# Fitting an antibody to the helices of a HEAT repeat protein

A histidine sat on one of the target's helices, with a phenylalanine, an isoleucine and a tyrosine from the starting antibody gathered around it. The target was a HEAT repeat domain-containing protein from Bacillota, and the binder was an Fv made of VH and VL chains.

Target sequence: MEQHDLSKIQKLQEKGKSDKIIKYLSSSDDTVVVAALEALSRIKDEDSVNSIAHMIDNPDPKIRVEAAKALGSIGTEYAKTYLLHRLNAEQDETVKAAIKEALHTLAEHH

Starting design: VH: EVTLKESGPALVKPTQTLTLTCTFSGFSLTTVAMGVGWIRQPPGKALEWLANIFQNDIEYYNPSLKNRLTISKDTSKNQVVLTMTNMDPVDTATYYCARILFDGLDVWGQGTMVTVSS VL: DIQMTQSPSSLSASVGDRVTITCLASEDIQAILAWYQQKPGKAPKLLIYAASKLQSGVPSRFSGSGSGTDYTLTISSLQPEDFATYYCQQYLLTPWTFGGGTKVEIK

Here is the predicted structure of the unmutated complex.
């Protein structure tokens, strides 16, 4: 089940099917969710960015870390705005560190 | 062309509530990531940030003025309103509103001078 | 709260001089820093954002640099219209905070 989902996400990413990958963000398997976040960050279309941005408010701090990494990889001004807003609301020190690292990554892209 | 203009009373008595309106054109607070901020500057002194409001309804307040500030928006009128309670002579300043788009305060209103005295 | 310490508080300079203004943040602000110019009786004007990026319409004699806690605004050849007060501002964390300002005056 998990290996099937990961393989399918990779194929959907290669085809740019962000609308289908977004559905995997609701998976109960964290590995599938992380793979979907990474795939969406490579597609970078508006729907991908918006769906990743919703995940930065996820109740699980491990998922918020992965959403922050995905936003940093996207590198747009919109991704920066979402990172800044979350940083100001975030209480978890590990997530704060991940957001700061994502902001650093984003700045390197200019 | 983007413009912002502050309006409100020039003179306020101590303890009164100040209400300032920022009316803007050339952009809309319905655009993602768009915001408006309020900044003040006492005569001869540095700039002090007061509050921000964003398209997604996130509000930020300067904690040194906590519980005295309320920011709100009316997107259909292109207006942002700042309310500041319990005014004191030390609050005498020029009050500015400014647009926030991604990075800092990129367009400012001309400012409005508010004097607080008996 | 992030304190911004700006120096010098004032300086005197001649047209054509190279001017350097520094801004020190109390903690790493990740280049999330802006510079503003303000002339007497006028609103501030954004010059530099993201520490080093020039706002549209700002002359190329203005430049910004720095990282971490230390930031610099440079005016490569001062012009008559550049006599003003300059402010740095961090926008990483609320409360957003400004430096105390640097007044650049005619010598």
């Amino acid at each position: 089940m998990e290996q099937h989902d990961l393989s399918k996400i990779q194929k959907l990413q290669e085809k740019g099917k962000s609308d289908k990958i977004i559905k995997y963000l609701s998976s109960s398997d964290d590995t599938v969710v992380v793979a979907a976040l990474e795939a969406l960050s490579r597609i970078k279309d508006e729907d991908s960015v918006n769906s990743i941005a919703h995940m930065i408010d996820n109740p699980d701090p491990k998922i918020r870390v992965e959403a922050a990494k995905a936003l940093g990889s996207i590198g747009t001004e919109y991704a920066k705005t979402y990172l800044l807003h979350r940083l100001n609301a975030e209480q978890d020190e590990t997530v704060k560190a991940a957001i700061k690292e994502a902001l650093h990554t984003l700045a390197e892209h200019h | 062309e983007v413009t912002l203009k502050e309006s409100g009373p020039a003179l306020v008595k101590p303890t009164q509530t100040l209400t300032l309106t920022c009316t803007f054109s050339g952009f809309s607070l319905t655009t993602v990531a768009m915001g408006v901020g309020w900044i003040r500057q006492p005569p001869g002194k540095a700039l002090e940030w007061l509050a921000n409001i964003f398209q997604n309804d996130i509000e930020y307040y300067n904690p040194s003025l906590k519980n005295r500030l309320t920011i709100s928006k009316d997107t259909s009128k292109n207006q942002v309103v700042l309310t500041m309670t319990n005014m004191d002579p030390v609050d005498t300043a020029t009050y500015y509103c400014a647009r926030i788009l991604f990075d800092g305060l990129d367009v400012w209103g001309q400012g409005t001078m508010v004097t607080v005295s008996s | 709260d992030i304190q911004m310490t700006q120096s010098p508080s004032s300086l005197s300079a001649s047209v054509g001089d190279r001017v350097t203004i520094t801004c020190l943040a109390s903690e790493d602000i990740q280049a999330i820093l802006a510079w503003y110019q303000q002339k007497p009786g006028k609103a501030p004007k954004l010059l530099i954002y993201a520490a080093s990026k020039l706002q549209s319409g700002v002359p190329s004699r203005f430049s910004g640099s720095g990282s971490g806690t230390d930031y610099t605004l440079t005016i490569s050849s001062l012009q008559p219209e550049d006599f003003a007060t300059y402010y740095c501002q961090q926008y990483l964390l609320t409360p957003w905070t400004f430096g105390g300002g640097t007044k650049v005056e005619i010598k």

All structures and binding effects here were computed, and it would take experiments to confirm them. Each step was compared with the parent sequence, the best design up to that point. Numbering is sequential along each chain, and residues without a VH or VL label belong to the target.

## 1. VH D103F

VH D103, in CDR-H3, formed a salt bridge with K80 but also lay near the like charge of E77. Replacing it with phenylalanine was predicted to be severely damaging. No reliable binding pose emerged, perhaps because this parent depended on the salt bridge.

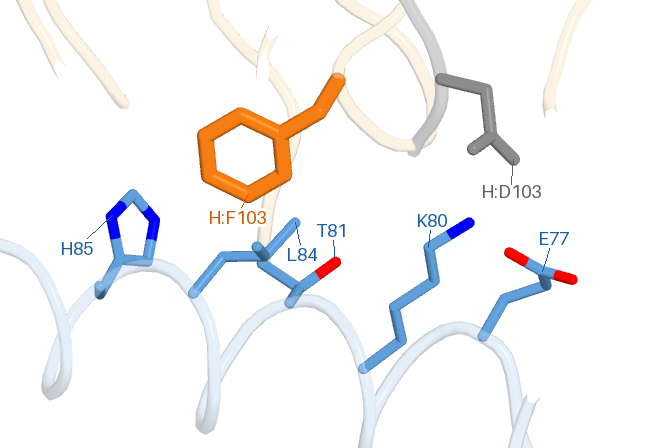
VH D103F overlaid on the parent's pose, with the old side chain gray, the new one orange, and target E77, K80, T81, L84 and H85 blue. These views use one predicted model apiece and draw its polar contacts as dashes; some don't hold up in repeat predictions, and the text doesn't count them.

## 2. VH F102S + VL L92M

VH F102 rested against E77 and Y78, while VL L92 touched L87 and made a backbone hydrogen bond to N88. Together, the substitutions were predicted to be very damaging. The complex could not be modelled with confidence, and neither change could be blamed alone.

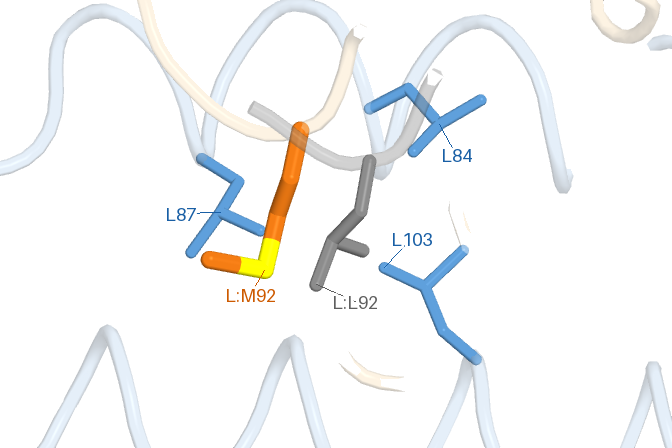
VL L92M beside target L84, L87 and L103.

## 3. VH I58L

In CDR-H2, VH I58 leaned on H85, the histidine of the site. A switch to leucine was predicted to do heavy damage. The antibody's placement became uncertain, a result the contacts did not explain for so conservative a change.

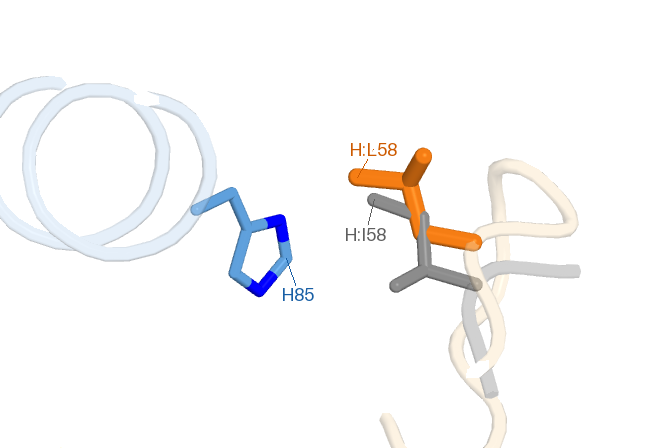
VH I58L next to target H85.

## 4. VH Y60A

VH Y60 hydrogen-bonded to H85 and lay against both H85 and N88. Trimming it to alanine was predicted to be highly damaging. No convincing pose remained, plausibly because a methyl group could replace neither the ring nor its hydroxyl.

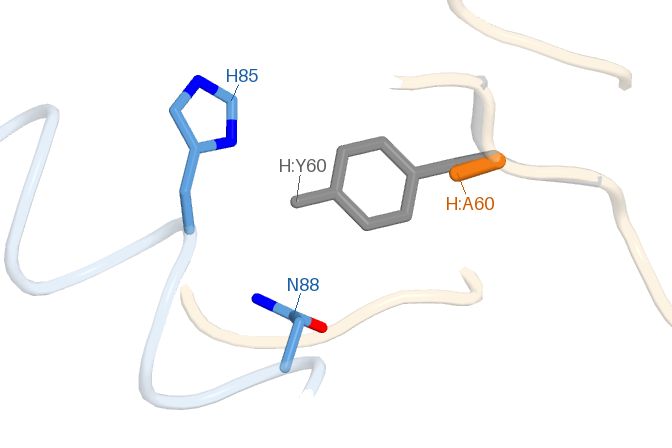
VH Y60A overlaid on the parent's pose, with target H85 and N88.

## 5. VH G104R

VH G104, in CDR-H3, had no consistent contact with the target. Arginine here was predicted to be advantageous, and it entered the parent sequence.

The new side chain formed a salt bridge with E77. Elsewhere, VH D103 gained contact with L84, and VH A33 lost contact with T81. The benefit probably came from giving E77 a positive partner in a loop that had presented it with a negative charge.

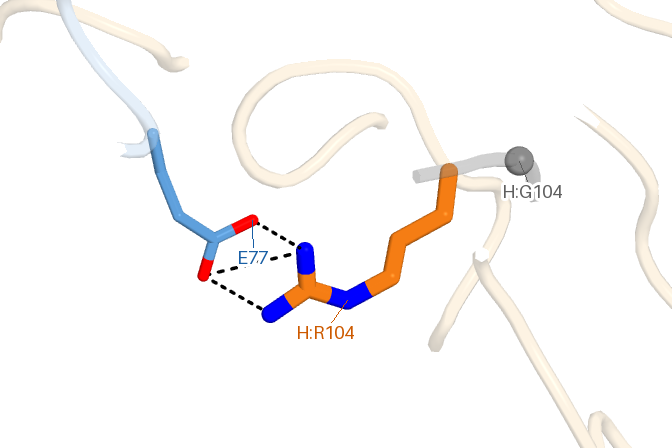
VH G104R with target E77.

## 6. VH F102T

The ring of VH F102, also in CDR-H3, covered E77 and Y78. Threonine in its place was predicted to be severely damaging and left the binding mode unresolved. A small polar residue likely could not supply the same broad packing surface, which would also fit the serine variant in step 2.

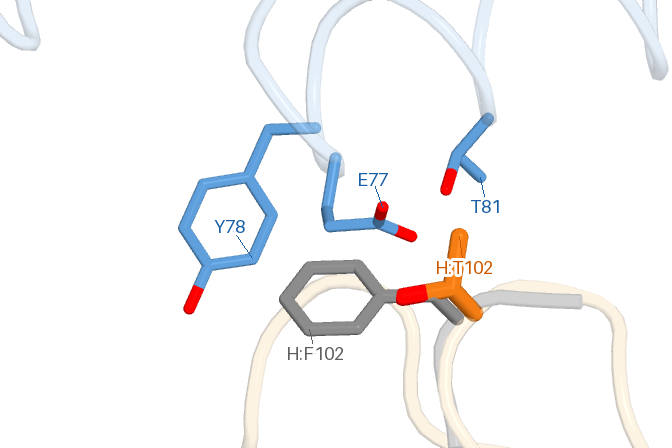
VH F102T near target E77, Y78 and T81.

## 7. VL T94H

VL T94, in CDR-L3, held N88 through both backbone and side-chain hydrogen bonds. The prediction for histidine was strongly damaging, with no dependable pose. Its bulkier ring may have crowded a spot where the backbone had to approach N88 closely.

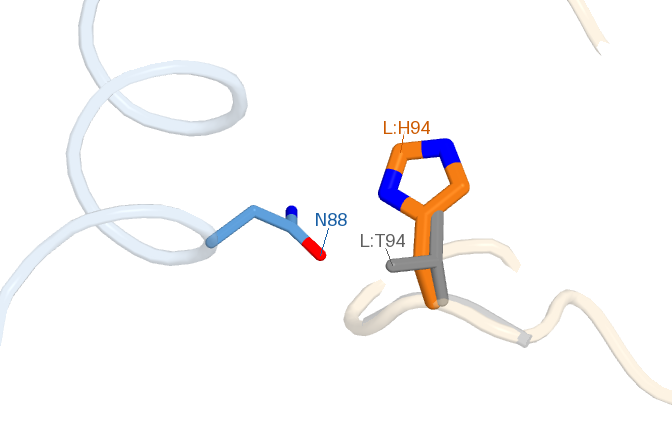
VL T94H overlaid on the parent's pose, with target N88.

## 8. VH Y60N

Asparagine replaced VH Y60, the tyrosine that spanned H85 and N88. This was predicted to be very damaging, and the antibody found no clear position. Asparagine can form hydrogen bonds, so this result and the alanine one suggested a need for tyrosine's reach and aromatic surface.

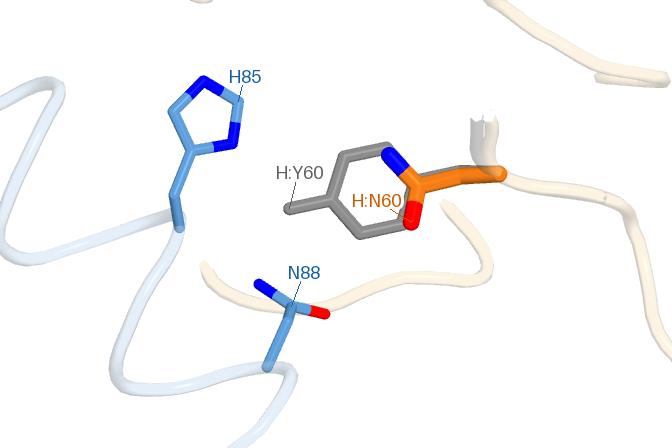
VH Y60N overlaid on the parent's pose, beside target H85 and N88.

## 9. VL L92S

VL L92, in CDR-L3, met L87 with its side chain and N88 with its backbone. Serine was predicted to be highly damaging, leaving no trustworthy pose. Because serine retains the same backbone groups, lost hydrophobic packing seemed the likelier cause.

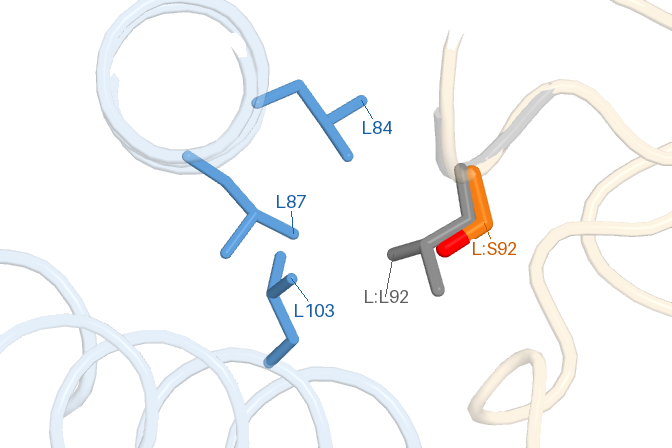
VL L92S overlaid on the parent's pose, with target L84, L87 and L103.

## 10. VH V32Q

In CDR-H1, VH V32 sat against Y78. The change to glutamine was predicted to be advantageous and was carried forward.

VH Q32 preserved the contact with Y78 and added a hydrogen bond to Y82. Glutamine apparently suited this pair of tyrosines because its methylene groups could lie along one ring while its amide reached the other.

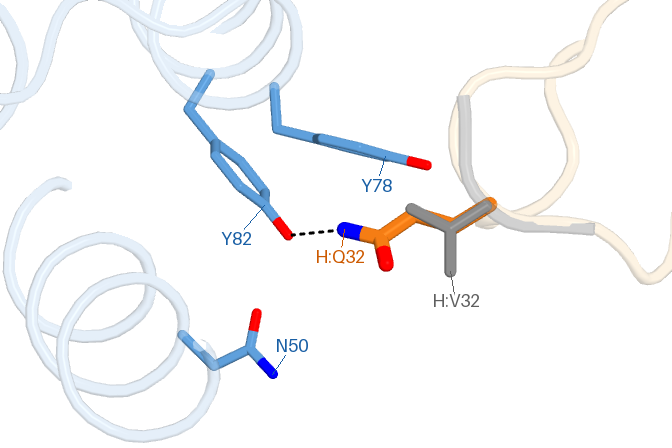
VH V32Q among target N50, Y78 and Y82.

## 11. VL Q30L

VL Q30, in CDR-L1, lay alongside K100. Leucine was predicted to be advantageous here, so it joined the parent sequence.

VL L30 touched both K100 and L103, probably matching the nonpolar surface formed by the lysine's carbon chain and the target leucine. Contacts shifted elsewhere too. VL I32 reached L84, and VH D103 gained hydrogen bonds to T81 and H85 while no longer sitting close to E77. VH Y60 lost its hydrogen bond and packing with H85. Some of the benefit may have come from this wider rearrangement.

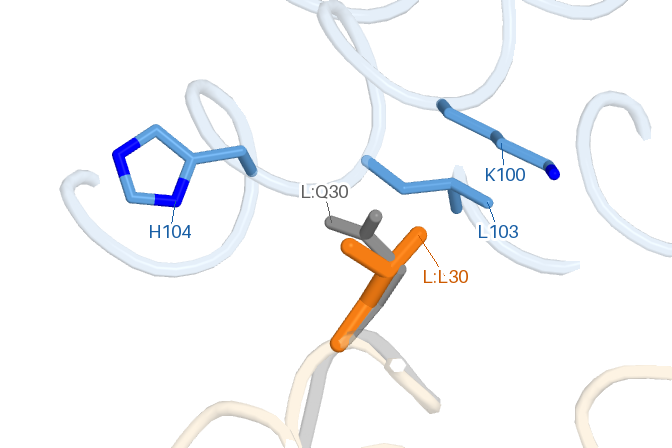
VL Q30L with target K100, L103 and H104.

## 12. VL L92W

Tryptophan replaced VL L92, which still contacted L87 and N88. The predicted effect was severely damaging, with no well-defined complex. If serine had been too small and polar, tryptophan was probably too large, pointing to a space of roughly leucine's size.

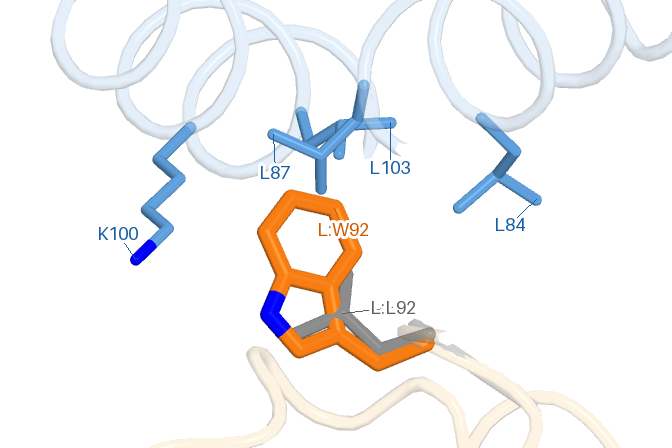
VL L92W overlaid on the parent's pose, with target L84, L87, K100 and L103.

## 13. VL K53R

VL K53, in CDR-L2, touched H110 at the target's C-terminus. Arginine was predicted to be tolerated, with about the same binding, and the parent sequence kept its lysine. VL R53 made the same contact, suggesting that either long, positive side chain could serve.

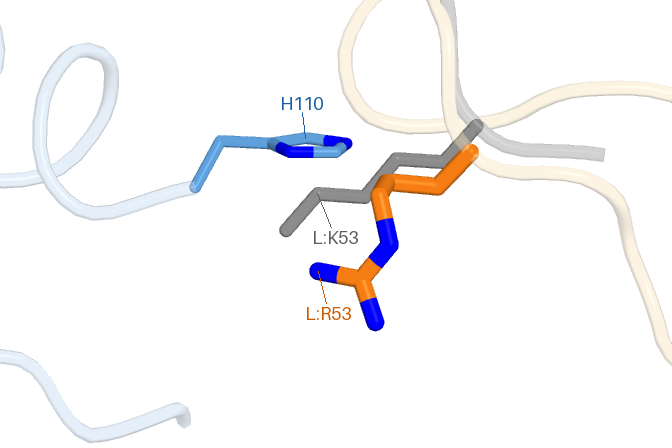
VL K53R beside target H110.

## 14. VH D103F + VL T94A

By now VH D103 hydrogen-bonded to T81 and H85 and touched L84, while VL T94 retained its bonds to N88. The pair of substitutions was predicted to be advantageous, and both were kept.

VH F103 nestled against T81, L84 and H85. VL A94 gave up the side-chain hydrogen bond to N88 but kept the backbone one. VH Y60 regained its bond and packing with H85, and VL L93 lost a contact with N88.

The same phenylalanine had fared very poorly in step 1. Perhaps the intervening substitutions, including the salt-bridging VH R104, had made the aspartate dispensable, or perhaps VL A94 helped accommodate the ring. Neither change was tested alone in this parent, so the credit belonged to the pair.

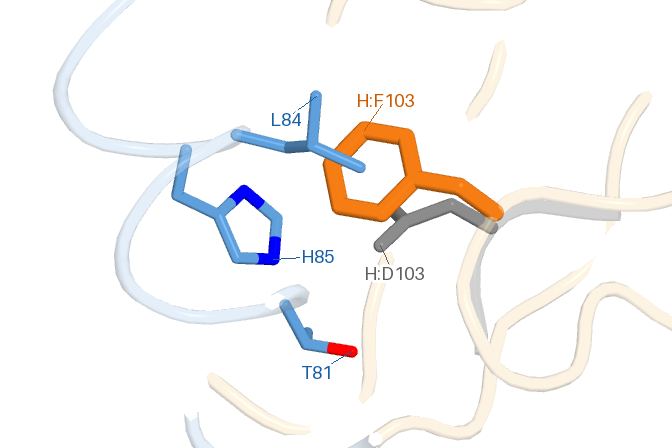
VH D103F with target T81, L84 and H85.

## 15. VH I58L

VH I58, still resting on H85, was again changed to leucine. This time the substitution was predicted to be tolerated, making little difference, and isoleucine stayed. VH L58 maintained the H85 contact. The contrast with step 3 suggested that the revised interface could better absorb a small change in shape.

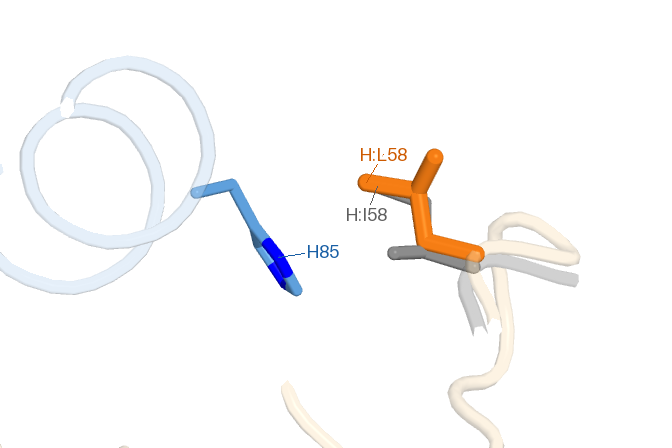
VH I58L beside target H85.

## What this target wanted from a binder

The best design carried VH V32Q + D103F + G104R and VL Q30L + T94A. It was predicted to be far better than the start, with a confidently modelled interface.

Final design: VH: EVTLKESGPALVKPTQTLTLTCTFSGFSLTTQAMGVGWIRQPPGKALEWLANIFQNDIEYYNPSLKNRLTISKDTSKNQVVLTMTNMDPVDTATYYCARILFFRLDVWGQGTMVTVSS VL: DIQMTQSPSSLSASVGDRVTITCLASEDILAILAWYQQKPGKAPKLLIYAASKLQSGVPSRFSGSGSGTDYTLTISSLQPEDFATYYCQQYLLAPWTFGGGTKVEIK

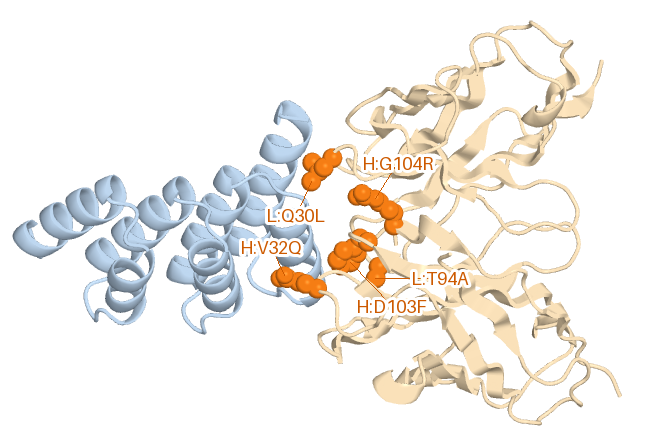
The whole final complex, with the target pale blue, the binder pale orange, and side chains that differ from the start as orange spheres.

The predictions favored aromatic rings along the helical stretch from E77 to N88: VH F102 against E77 and Y78, VH F54 and VH Y60 around H85, and VH F103 over T81, L84 and H85. That last ring was favored only in the later background, together with VL A94. Useful polar partners were a positive VH R104 for E77 and the amide of VH Q32 for Y82.

On VL, the predictions favored leucine at position 30 for K100 and L103, leucine at 92 for L87, and a small residue at 94 that preserved the backbone bond to N88. They argued against shrinking VH Y60 or VH F102, making VL L92 much smaller or larger, and adding bulk at VL position 94. They also cautioned against judging a substitution from a single parent sequence.